The site on Gt4, a protein from Proteus, posed a problem of mixed chemistry. Nonpolar side chains lay among lysines and other polar groups, spread over helices, strands and loops, so a binder had to cover greasy surface while accommodating the charges beside it.

The target sequence, which may be a single domain of Gt4, was: MIARFSVLITTYKNDSPAYLDEAIKSIYFKQIIKPDEIILIADGPLNKELINIIEINKKNIPALKFFNLDENKGLAYALNYGIKKCSNELIFRMDSDDISLPLRFKKQLSFMQSNPDIDICGSYVNLIDPVTKVYLSTRKVPIHQNEIYRYAKKRSPMNHPSVVFRKSSITKNGNYPLFKKAQDYALWSKLLIVENIKFQNIPEVLVHMRGGNSLLTRRGLKHLSSEIKVILFQKKNWFFKYF

The starting design, a minibinder of 94 residues, was: MEKKKEKIEKLKKENEKIIEKARKKAKKYLKENPEKILKKVKSPSAFLRFLIKVDGVYFEARYNPKTGEFELGPDPYYVPTNEKPKIEVLPYLD

Folding the sequences together gives this model.
């Protein structure tokens, strides 16, 4: 009855060991339904504190499988590497500094099982202060395909840390484009024009995303430049309805 | 910048108030409904473990055989909600 699924999480040298520990616990011990495996990819060498946290969690979580890339190759590359390591068709995405809420896997797994025609599913997320975890705001995204498509013309239509997708749907269409930033938006933009790839968001908050003080790494010129590149990519490859 | 710090501190106080109100409701529910909870929750350990969700606040909960009482964990999650007030007992599906 309960389908097997994988969780894909990445980390790199600048991640907080405490936040990574909380992220890992939130996708396993805190979940109503536990994953079959957790694929953790380190994008390059890690410091002692991060390695220690990972080793402790490996001892306590048999489903946790750790892979360490020789050098930092960027998030898109690390995600593509991790997709290959996932054994299950359903892959849940997780950021190293976020918190998956206890009902996330139950709700999204049930949704994907009840909707075999949907390839990519996300949810709303809350932004929380990274230190105090106080609620700051909710980032809502459009729910249905046509709204998602229109929204994607100007902004990423999915909350990446909340996404579950079908492995075969992503791999058939070339995995994450190797953008340094906004690689998720680039992937969604690529997939939205594929005829049989369907998107839907659940109108519920399933992830807490650390935002407040960590907004020091907020959108800057590099992130804006990447979003512009995604929009230009859309113009080249999208079949827009012109009036 | 100083307005953002004031906003965060105000939200922190509001969150704490909501969480404590939910904690009181959860403690009352656990005290008044032990048979209902035991019927719904199943665990291989001596400590029955589950989640209790009260008005958007998720608490870890367990049964303590030494005291004979249910206990709430210290680290709740709060998800603001417009839904009608509701208490849910959520057993783990292992």
């Amino acid at each position: 009855m309960i389908a097997r699924f994988s969780v894909l999480i990445t980390t790199y040298k600048n991640d907080s060991p405490a936040y990574l520990d909380e992220a890992i616990k939130s996708i396993y011990f805190k979940q109503i339904i536990k994953p079959d495996e957790i694929i953790l990819i380190a994008d390059g060498p890690l410091n002692k504190e991060l390695i220690n946290i990972i080793e402790i969690n490996k001892k306590n979580i048999p489903a946790l499988k750790f892979f360490n890339l020789d050098e930092n190759k960027g998030l898109a590359y690390a995600l593509n590497y991790g997709i290959k390591k996932c054994s299950n068709e359903l892959i849940f995405r997780m950021d190293s500094d976020d918190i998956s809420l206890p009902l996330r896997f139950k709700k999204q797994l049930s949704f994907m099982q009840s909707n075999p025609d949907i390839d990519i599913c996300g949810s709303y997320v809350n932004l929380i202060d990274p230190v105090t975890k106080v609620y700051l705001s909710t980032r809502k995204v459009p729910i249905h395909q046509n709204e998602i498509y229109r929204y994607a013309k100007k902004r990423s239509p999915m909350n990446h840390p909340s996404v579950v997708f079908r492995k075969s749907s992503i791999t058939k269409n070339g995995n994450y484009p190797l953008f340094k930033k906004a690689q998720d938006y680039a992937l969604w933009s690529k997939l939205l024009i594929v005829e049989n790839i369907k998107f839907q968001n659940i109108p519920e908050v399933l992830v807490h995303m650390r935002g407040g003080n960590s907004l020091l790494t907020r959108r800057g010129l590099k992130h804006l430049s990447s979003e512009i590149k995604v929009i230009l990519f859309q113009k080249k490859n999208w079949f827009f309805k012109y009036f | 910048m100083e307005k953002k710090k004031e906003k965060i501190e105000k939200l922190k106080k509001e969150n704490e108030k909501i969480i404590e109100k939910a904690r009181k409701k959860a403690k009352k529910y656990l005290k008044e409904n032990p048979e209902k909870i035991l019927k719904k929750v199943k665990s291989p350990s001596a400590f029955l473990r589950f989640l209790i969700k009260v008005d958007g606040v998720y608490f870890e909960a367990r049964y303590n055989p030494k005291t004979g009482e249910f206990e709430l964990g210290p680290d709740p999650y709060y998800v603001p909600t417009n839904e009608k007030p509701k208490i849910e007992v959520l057993p783990y599906l292992d």

Every structure and every effect on binding described here was computed rather than measured. Each candidate was made by swapping binder residues in the best design so far.

## Candidate 1: positions 8 and 15

The swaps were I to V at position 8 and N to Q at position 15, both in the first helix. I8 had grazed target D129, V134 and L136, and N15 had rested against target V134. Put simply, the pair was predicted to make the binder stick more tightly, and both swaps were kept.

V8 settled against target D129, while Q15 lay against target Y135 and hydrogen-bonded to its backbone. Glutamine's extra methylene may have supplied the reach for that bond, although neither swap was tested alone.

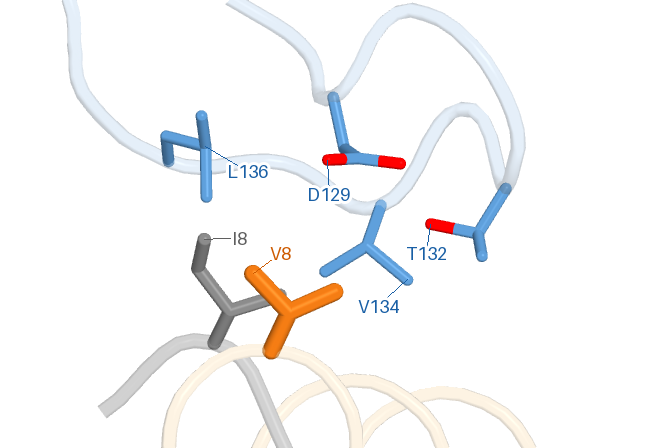
I to V at position 8 near target D129, T132, V134 and L136, with the old side chain gray, the new one orange and target residues blue. In every panel, a dashed line is a polar contact in that particular model; the description keeps to bonds found in a majority of the models.

## Candidate 2: positions 15 and 79

Q to A at position 15 was paired with V to E at position 79. Q15 had bonded to target Y135, and the loop residue V79 had covered target L101 and V205. The pair was likely a large setback for predicted binding and was dropped.

The binder could no longer be placed reliably on the target. Alanine cannot make glutamine's side-chain hydrogen bond, and glutamate is costly to bury against hydrocarbon, so either swap could have been responsible.

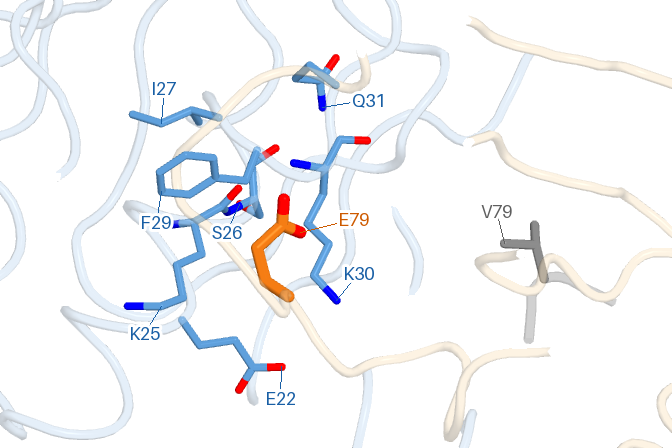
V to E at position 79, with the variant laid onto the earlier pose and target residues including F29, K30 and Q31 drawn.

## Candidate 3: positions 15, 90 and 91

This candidate combined Q to M at position 15 with L to K at position 90 and P to I at position 91. Q15 had held target Y135, while in the fourth strand L90 had touched target L103 and P91 had brushed target I32. The variant was predicted to bind far worse and was discarded.

No dependable binding arrangement emerged. Plausible causes included losing the amide at position 15, placing a charge beside target L103, and removing proline's restraint on the backbone.

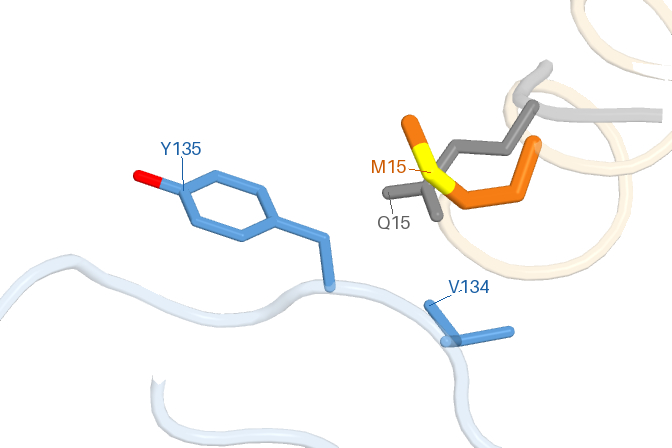
Q to M at position 15, with the variant laid onto the earlier pose beside target V134 and Y135.

## Candidate 4: positions 47, 92 and 93

The swaps, all in loops, were F to T at position 47, Y to F at position 92 and L to E at position 93. F47 had made no lasting contact, Y92 had lain against target Q31 and I32, and L93 had touched target I32 and I33, with a backbone hydrogen bond to I32. Put simply, these swaps tightened the modelled binding, and all were carried forward.

F92 and E93 preserved those contacts, and E93 added a salt bridge to target K106, while T47 remained unengaged. The new charge pair may have outweighed the loss of packing between binder Y58 and target L103 and between binder D94 and target K34, but its contribution was not isolated.

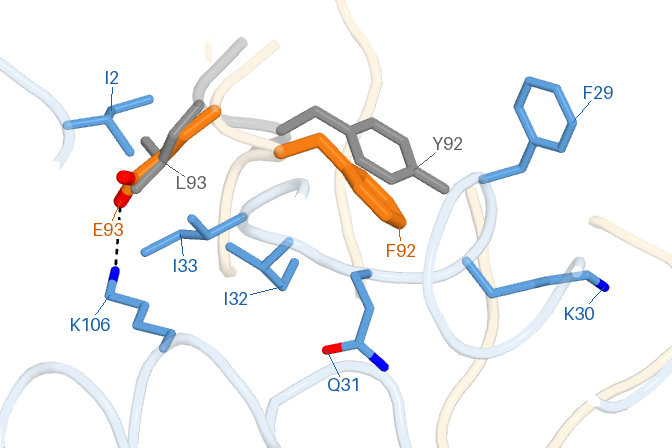
Y to F at position 92 and L to E at position 93, with target residues including Q31, I32, I33 and K106.

## Candidate 5: position 90

The only swap was L to I at position 90, where leucine had met target L103. It was likely an improvement in predicted binding, and this candidate became the best design so far.

I90 reached both target I32 and L103. Binder L51 shifted from target I32 to L103, binder K53 also met L103, and binder L11 gained target V134, although the binder's E93 stopped packing against target I32. Isoleucine branches close to the backbone and suits strands, so it probably fitted this nonpolar patch more snugly.

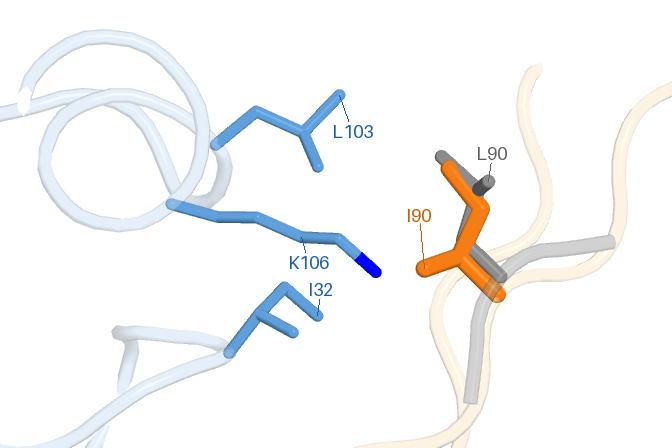
L to I at position 90, with target I32, L103 and K106.

## Candidate 6: positions 14, 21 and 44

E to K at position 14 and K to E at position 21, in the first helix, accompanied P to Y at position 44, in a loop. None of the old residues had consistently touched the target. The variant was predicted to bind about equally and was not kept.

The new residues also stayed out of contact, which probably explained the tie despite some reshuffling of contacts elsewhere.

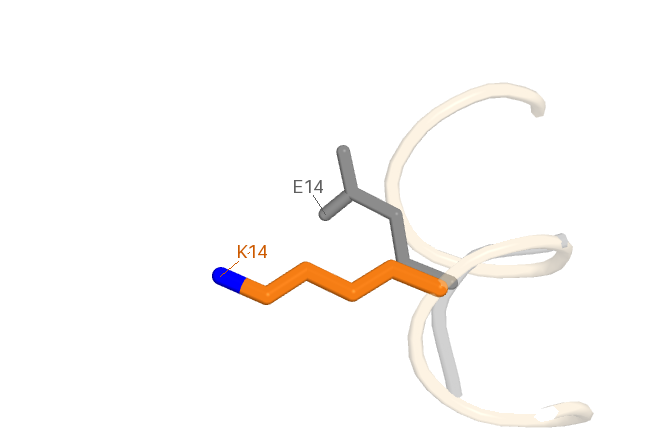
E to K at position 14, with no target residue close enough to draw.

## Candidate 7: positions 77, 90 and 93

The swaps were Y to F at position 77, I to L at position 90 and E to Q at position 93. On the target, the binder's loop residue Y77 had covered I99, L101 and P102, its I90 had spanned I32 and L103, and its E93 had paired with K106. Put simply, the combination was expected to make the binder stick less tightly, so it was dropped.

F77 lost target I99, and L90 lost target I32. Neutral Q93 kept the backbone bond but gave up target I33 and the salt bridge. Undoing the earlier gain at position 90 probably contributed, leaving the cost of the other swaps uncertain.

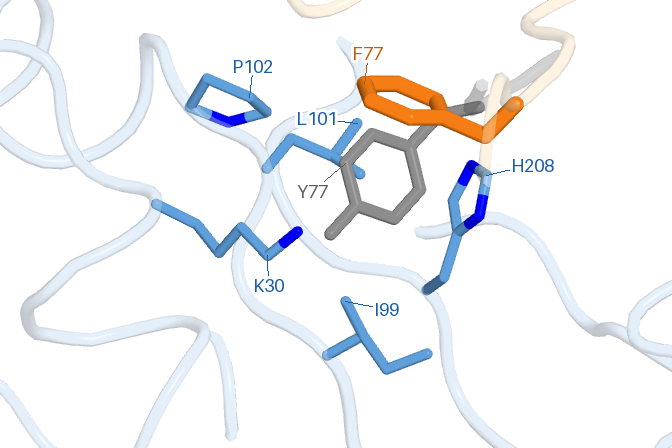
Y to F at position 77, with target K30, I99, L101, P102 and H208.

## Candidate 8: position 36

K to E at position 36 reversed a charge in the second helix, where lysine had no regular partner on the target. The swap was likely a wash for predicted binding and was not adopted.

E36 found no partner either, suggesting that the sign of this charge mattered little.

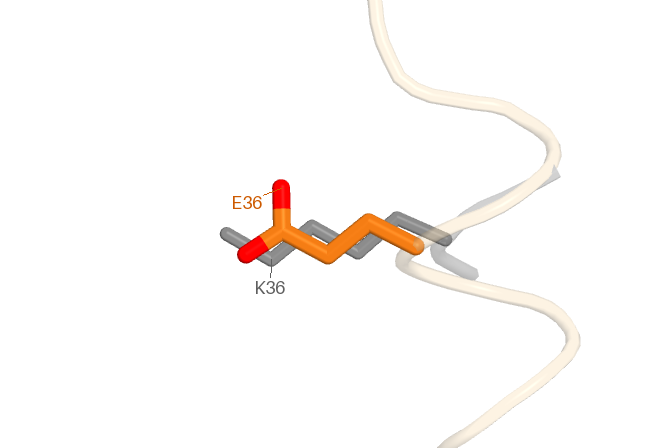
K to E at position 36, with no target residue within drawing range.

## Candidate 9: positions 11, 91 and 92

L to I at position 11 came with P to A at position 91 and F to L at position 92. L11 had touched target V134, P91 had skimmed target I32, and F92 had stretched across target K30, Q31 and I32. The variant bound far worse in the prediction and was set aside.

I11 and A91 made the same contacts as their predecessors, but L92 reached only target I32, and binder Y58 lost target P102. Leucine may have been a poor substitute for a broad, flat ring, although losing proline's stiffness or adding a beta-branched residue to the helix could also have hurt.

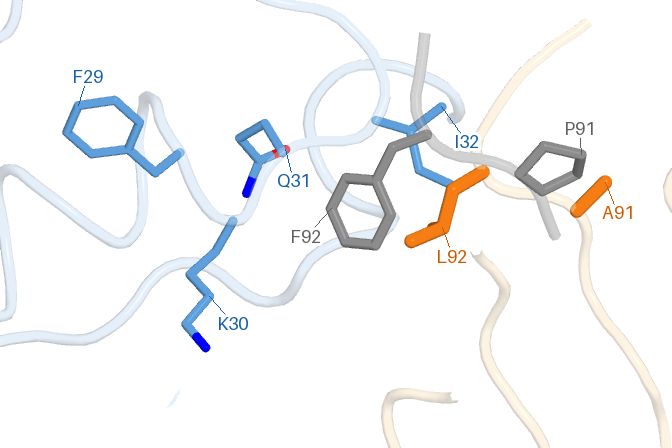
F to L at position 92 and P to A at position 91, with target F29, K30, Q31 and I32.

## Candidate 10: positions 14, 21 and 84

E to K at position 14 and K to E at position 21 returned, now with K to P at position 84, in a loop. None of the original residues had a stable hold on the target. Put simply, the binder was predicted to stick about as before, and the swaps were left behind.

The replacements were equally uninvolved, and the loop apparently tolerated proline. Binder K53 slipped off target L103 without evident cost.

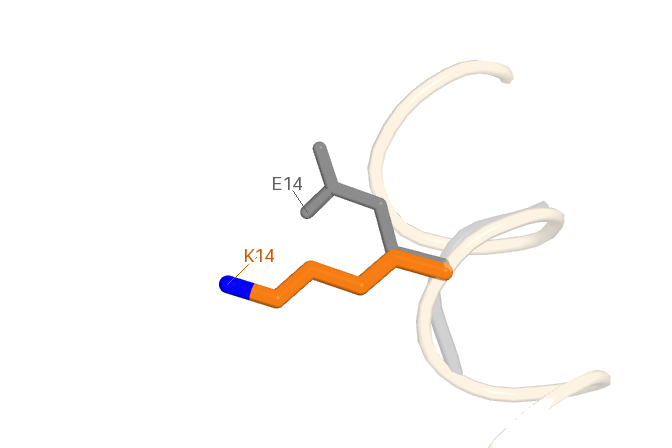
E to K at position 14, with no target residue near enough to appear.

## Candidate 11: position 94

D to P at position 94 replaced the binder's last residue, which had formed a salt bridge with target K34. The swap was likely neutral for computed binding, and D94 stayed.

P94 made no persistent contact. A salt bridge at a chain end is often mobile and exposed to water, which may explain why this one was dispensable.

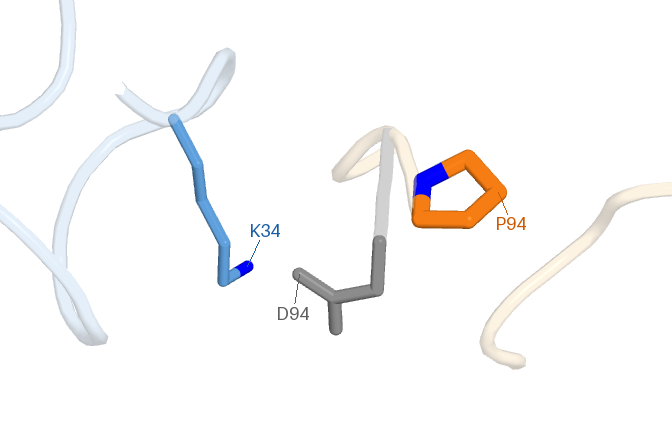
D to P at position 94, with target K34.

## Candidate 12: positions 77, 90 and 93

Y to F at position 77 was combined with I to M at position 90 and E to K at position 93. Y77 had sat on target I99, L101 and P102, I90 on target I32 and L103, and E93 against target I33 and K106. The variant was predicted to bind worse and was not retained.

F77 traded target I99 for H208, M90 touched only target L103, and K93 kept just the backbone bond to target I32. The losses echoed candidate 7, suggesting that the contact with I99, the packing on I32 or the hold on I33 and K106 mattered, without showing which.

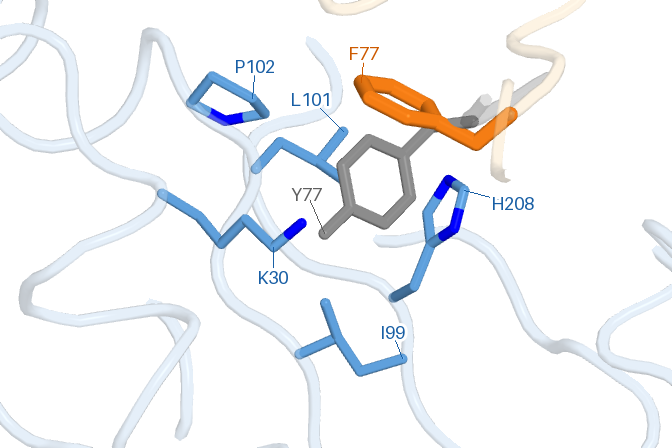
Y to F at position 77, shown with target residues including I99, L101, P102 and H208.

## Candidate 13: positions 5 and 50

The swaps were K to E at position 5, in the first helix, and F to A at position 50, in the first strand. Neither old residue had steadily engaged the target. Put simply, predicted binding stayed about the same, and neither swap was kept.

E5 and A50 likewise lacked target partners, which may be why even removing a large ring made little difference.

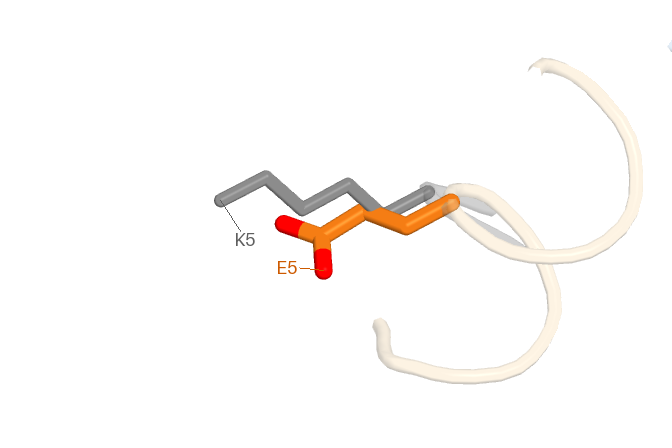
K to E at position 5, with no target residue close enough to show.

## Candidate 14: positions 2 and 34

E to S at position 2 and P to K at position 34 altered the binder's first and second helices, at sites without lasting target contact. The pair was likely a wash for modelled binding and was not carried forward.

Neither new side chain engaged the target, so the interface presumably felt little change.

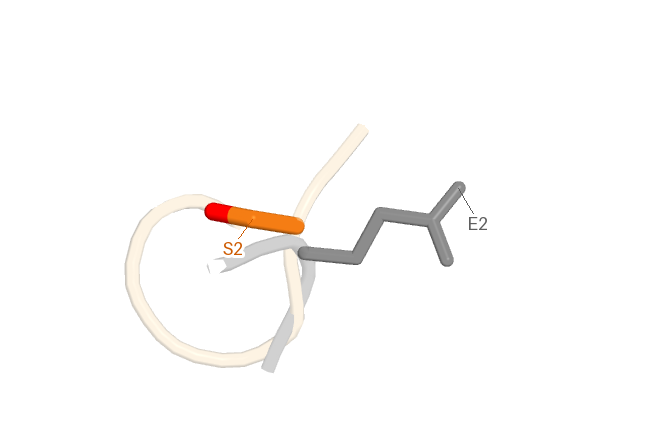
E to S at position 2, with no target residue near enough to draw.

## Candidate 15: position 34

P to K at position 34 was then tried alone, replacing the same uninvolved binder proline. The variant was expected to bind about equally, and the best design so far stood.

The lysine again found no target partner. Together with candidate 14, this suggested that the swaps at positions 2 and 34 were each neutral.

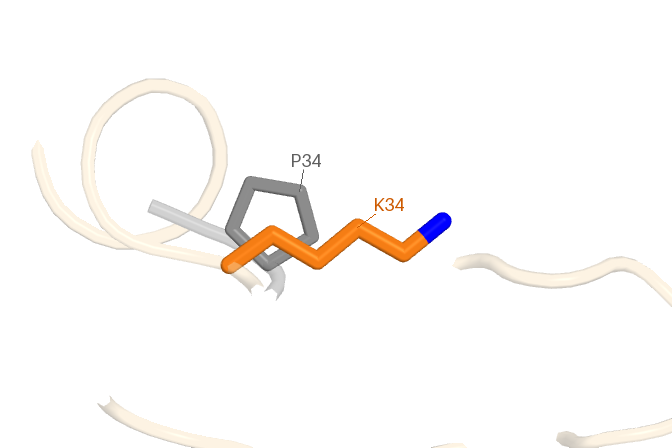
P to K at binder position 34, with no target residue within drawing range.

## Candidate 16: positions 49, 51 and 78

R to D at position 49 and L to V at position 51, in the first strand, joined Y to Q at position 78, in a loop. R49 had hydrogen-bonded to the backbone of target F29 while lying near the like charge of target K34. L51 had covered target P102 and L103, and Y78 had leaned on target Y135. Put simply, the swaps were predicted to make the binder stick far less tightly, and they were dropped.

No trustworthy placement remained from which to read contacts. Aspartate removed a possible repulsion but could not donate arginine's hydrogen bond, valine had less reach, and glutamine lacked a ring. Any of these losses might have been decisive.

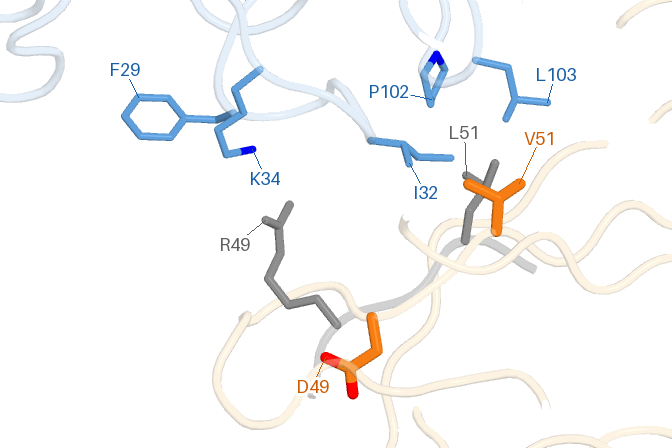
L to V at position 51 and R to D at position 49, with target F29, I32, K34, P102 and L103.

## Candidate 17: positions 77 and 79

Y to W at position 77 and V to G at position 79 changed the same loop. Y77 had contacted target I99, L101 and P102, and V79 had contacted target L101 and V205. The pair was likely a large setback for predicted binding and was discarded.

The binder shifted on the target. W77 moved to target K30, G79 held nothing, and binder Y78 took over target I99 and L101, while binder V8 and R49 lost their partners. A bulkier ring and a flexible glycine probably spoiled the loop's fit, though their effects could not be separated.

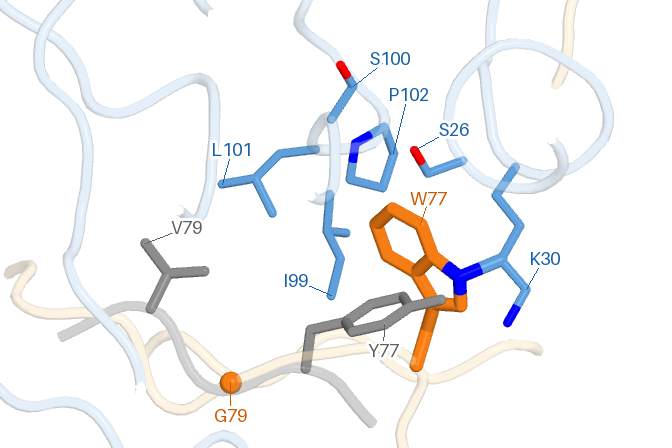
Y to W at position 77 and V to G at position 79, with the old binder laid onto the new pose near target K30, I99, L101 and P102.

## The resulting design

Candidate 5 was the best overall and was predicted to bind far better than the starting design. It carried the new residues V8, Q15, T47, I90, F92 and E93.

Its sequence was: MEKKKEKVEKLKKEQEKIIEKARKKAKKYLKENPEKILKKVKSPSATLRFLIKVDGVYFEARYNPKTGEFELGPDPYYVPTNEKPKIEVIPFED

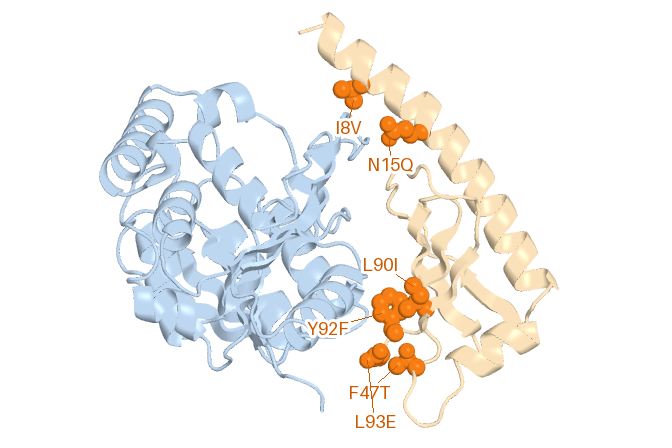
The whole final complex, with the target pale blue, the binder pale orange and the side chains that differ from the start as orange spheres.

## What the target wanted

The predictions favored closely fitted nonpolar side chains over target I32, I99, L101, P102, L103 and V205. The clearest case was isoleucine at binder position 90, the only gain traced to a single swap. Grouped swaps also supported keeping leucine at 51, tyrosine at 77 and 78, valine at 79 and an aromatic ring at 92.

Around that packing, the favored design placed polar groups with specific partners: glutamine at 15 for the backbone of target Y135, arginine at 49 for the backbone of target F29, and glutamate at 93 for target K106. Its first helix also laid V8 against target D129 and T132, and L11 and K12 against target V134.

Changes away from the interface gained nothing in the predictions, and the salt bridge from binder position 94 was optional. The combinations to avoid were those that put charge at binder positions 79 or 90, shrank the side chains at 51, 79 or 92, enlarged the ring at 77, or removed the matched polar groups at 15, 49 or 93.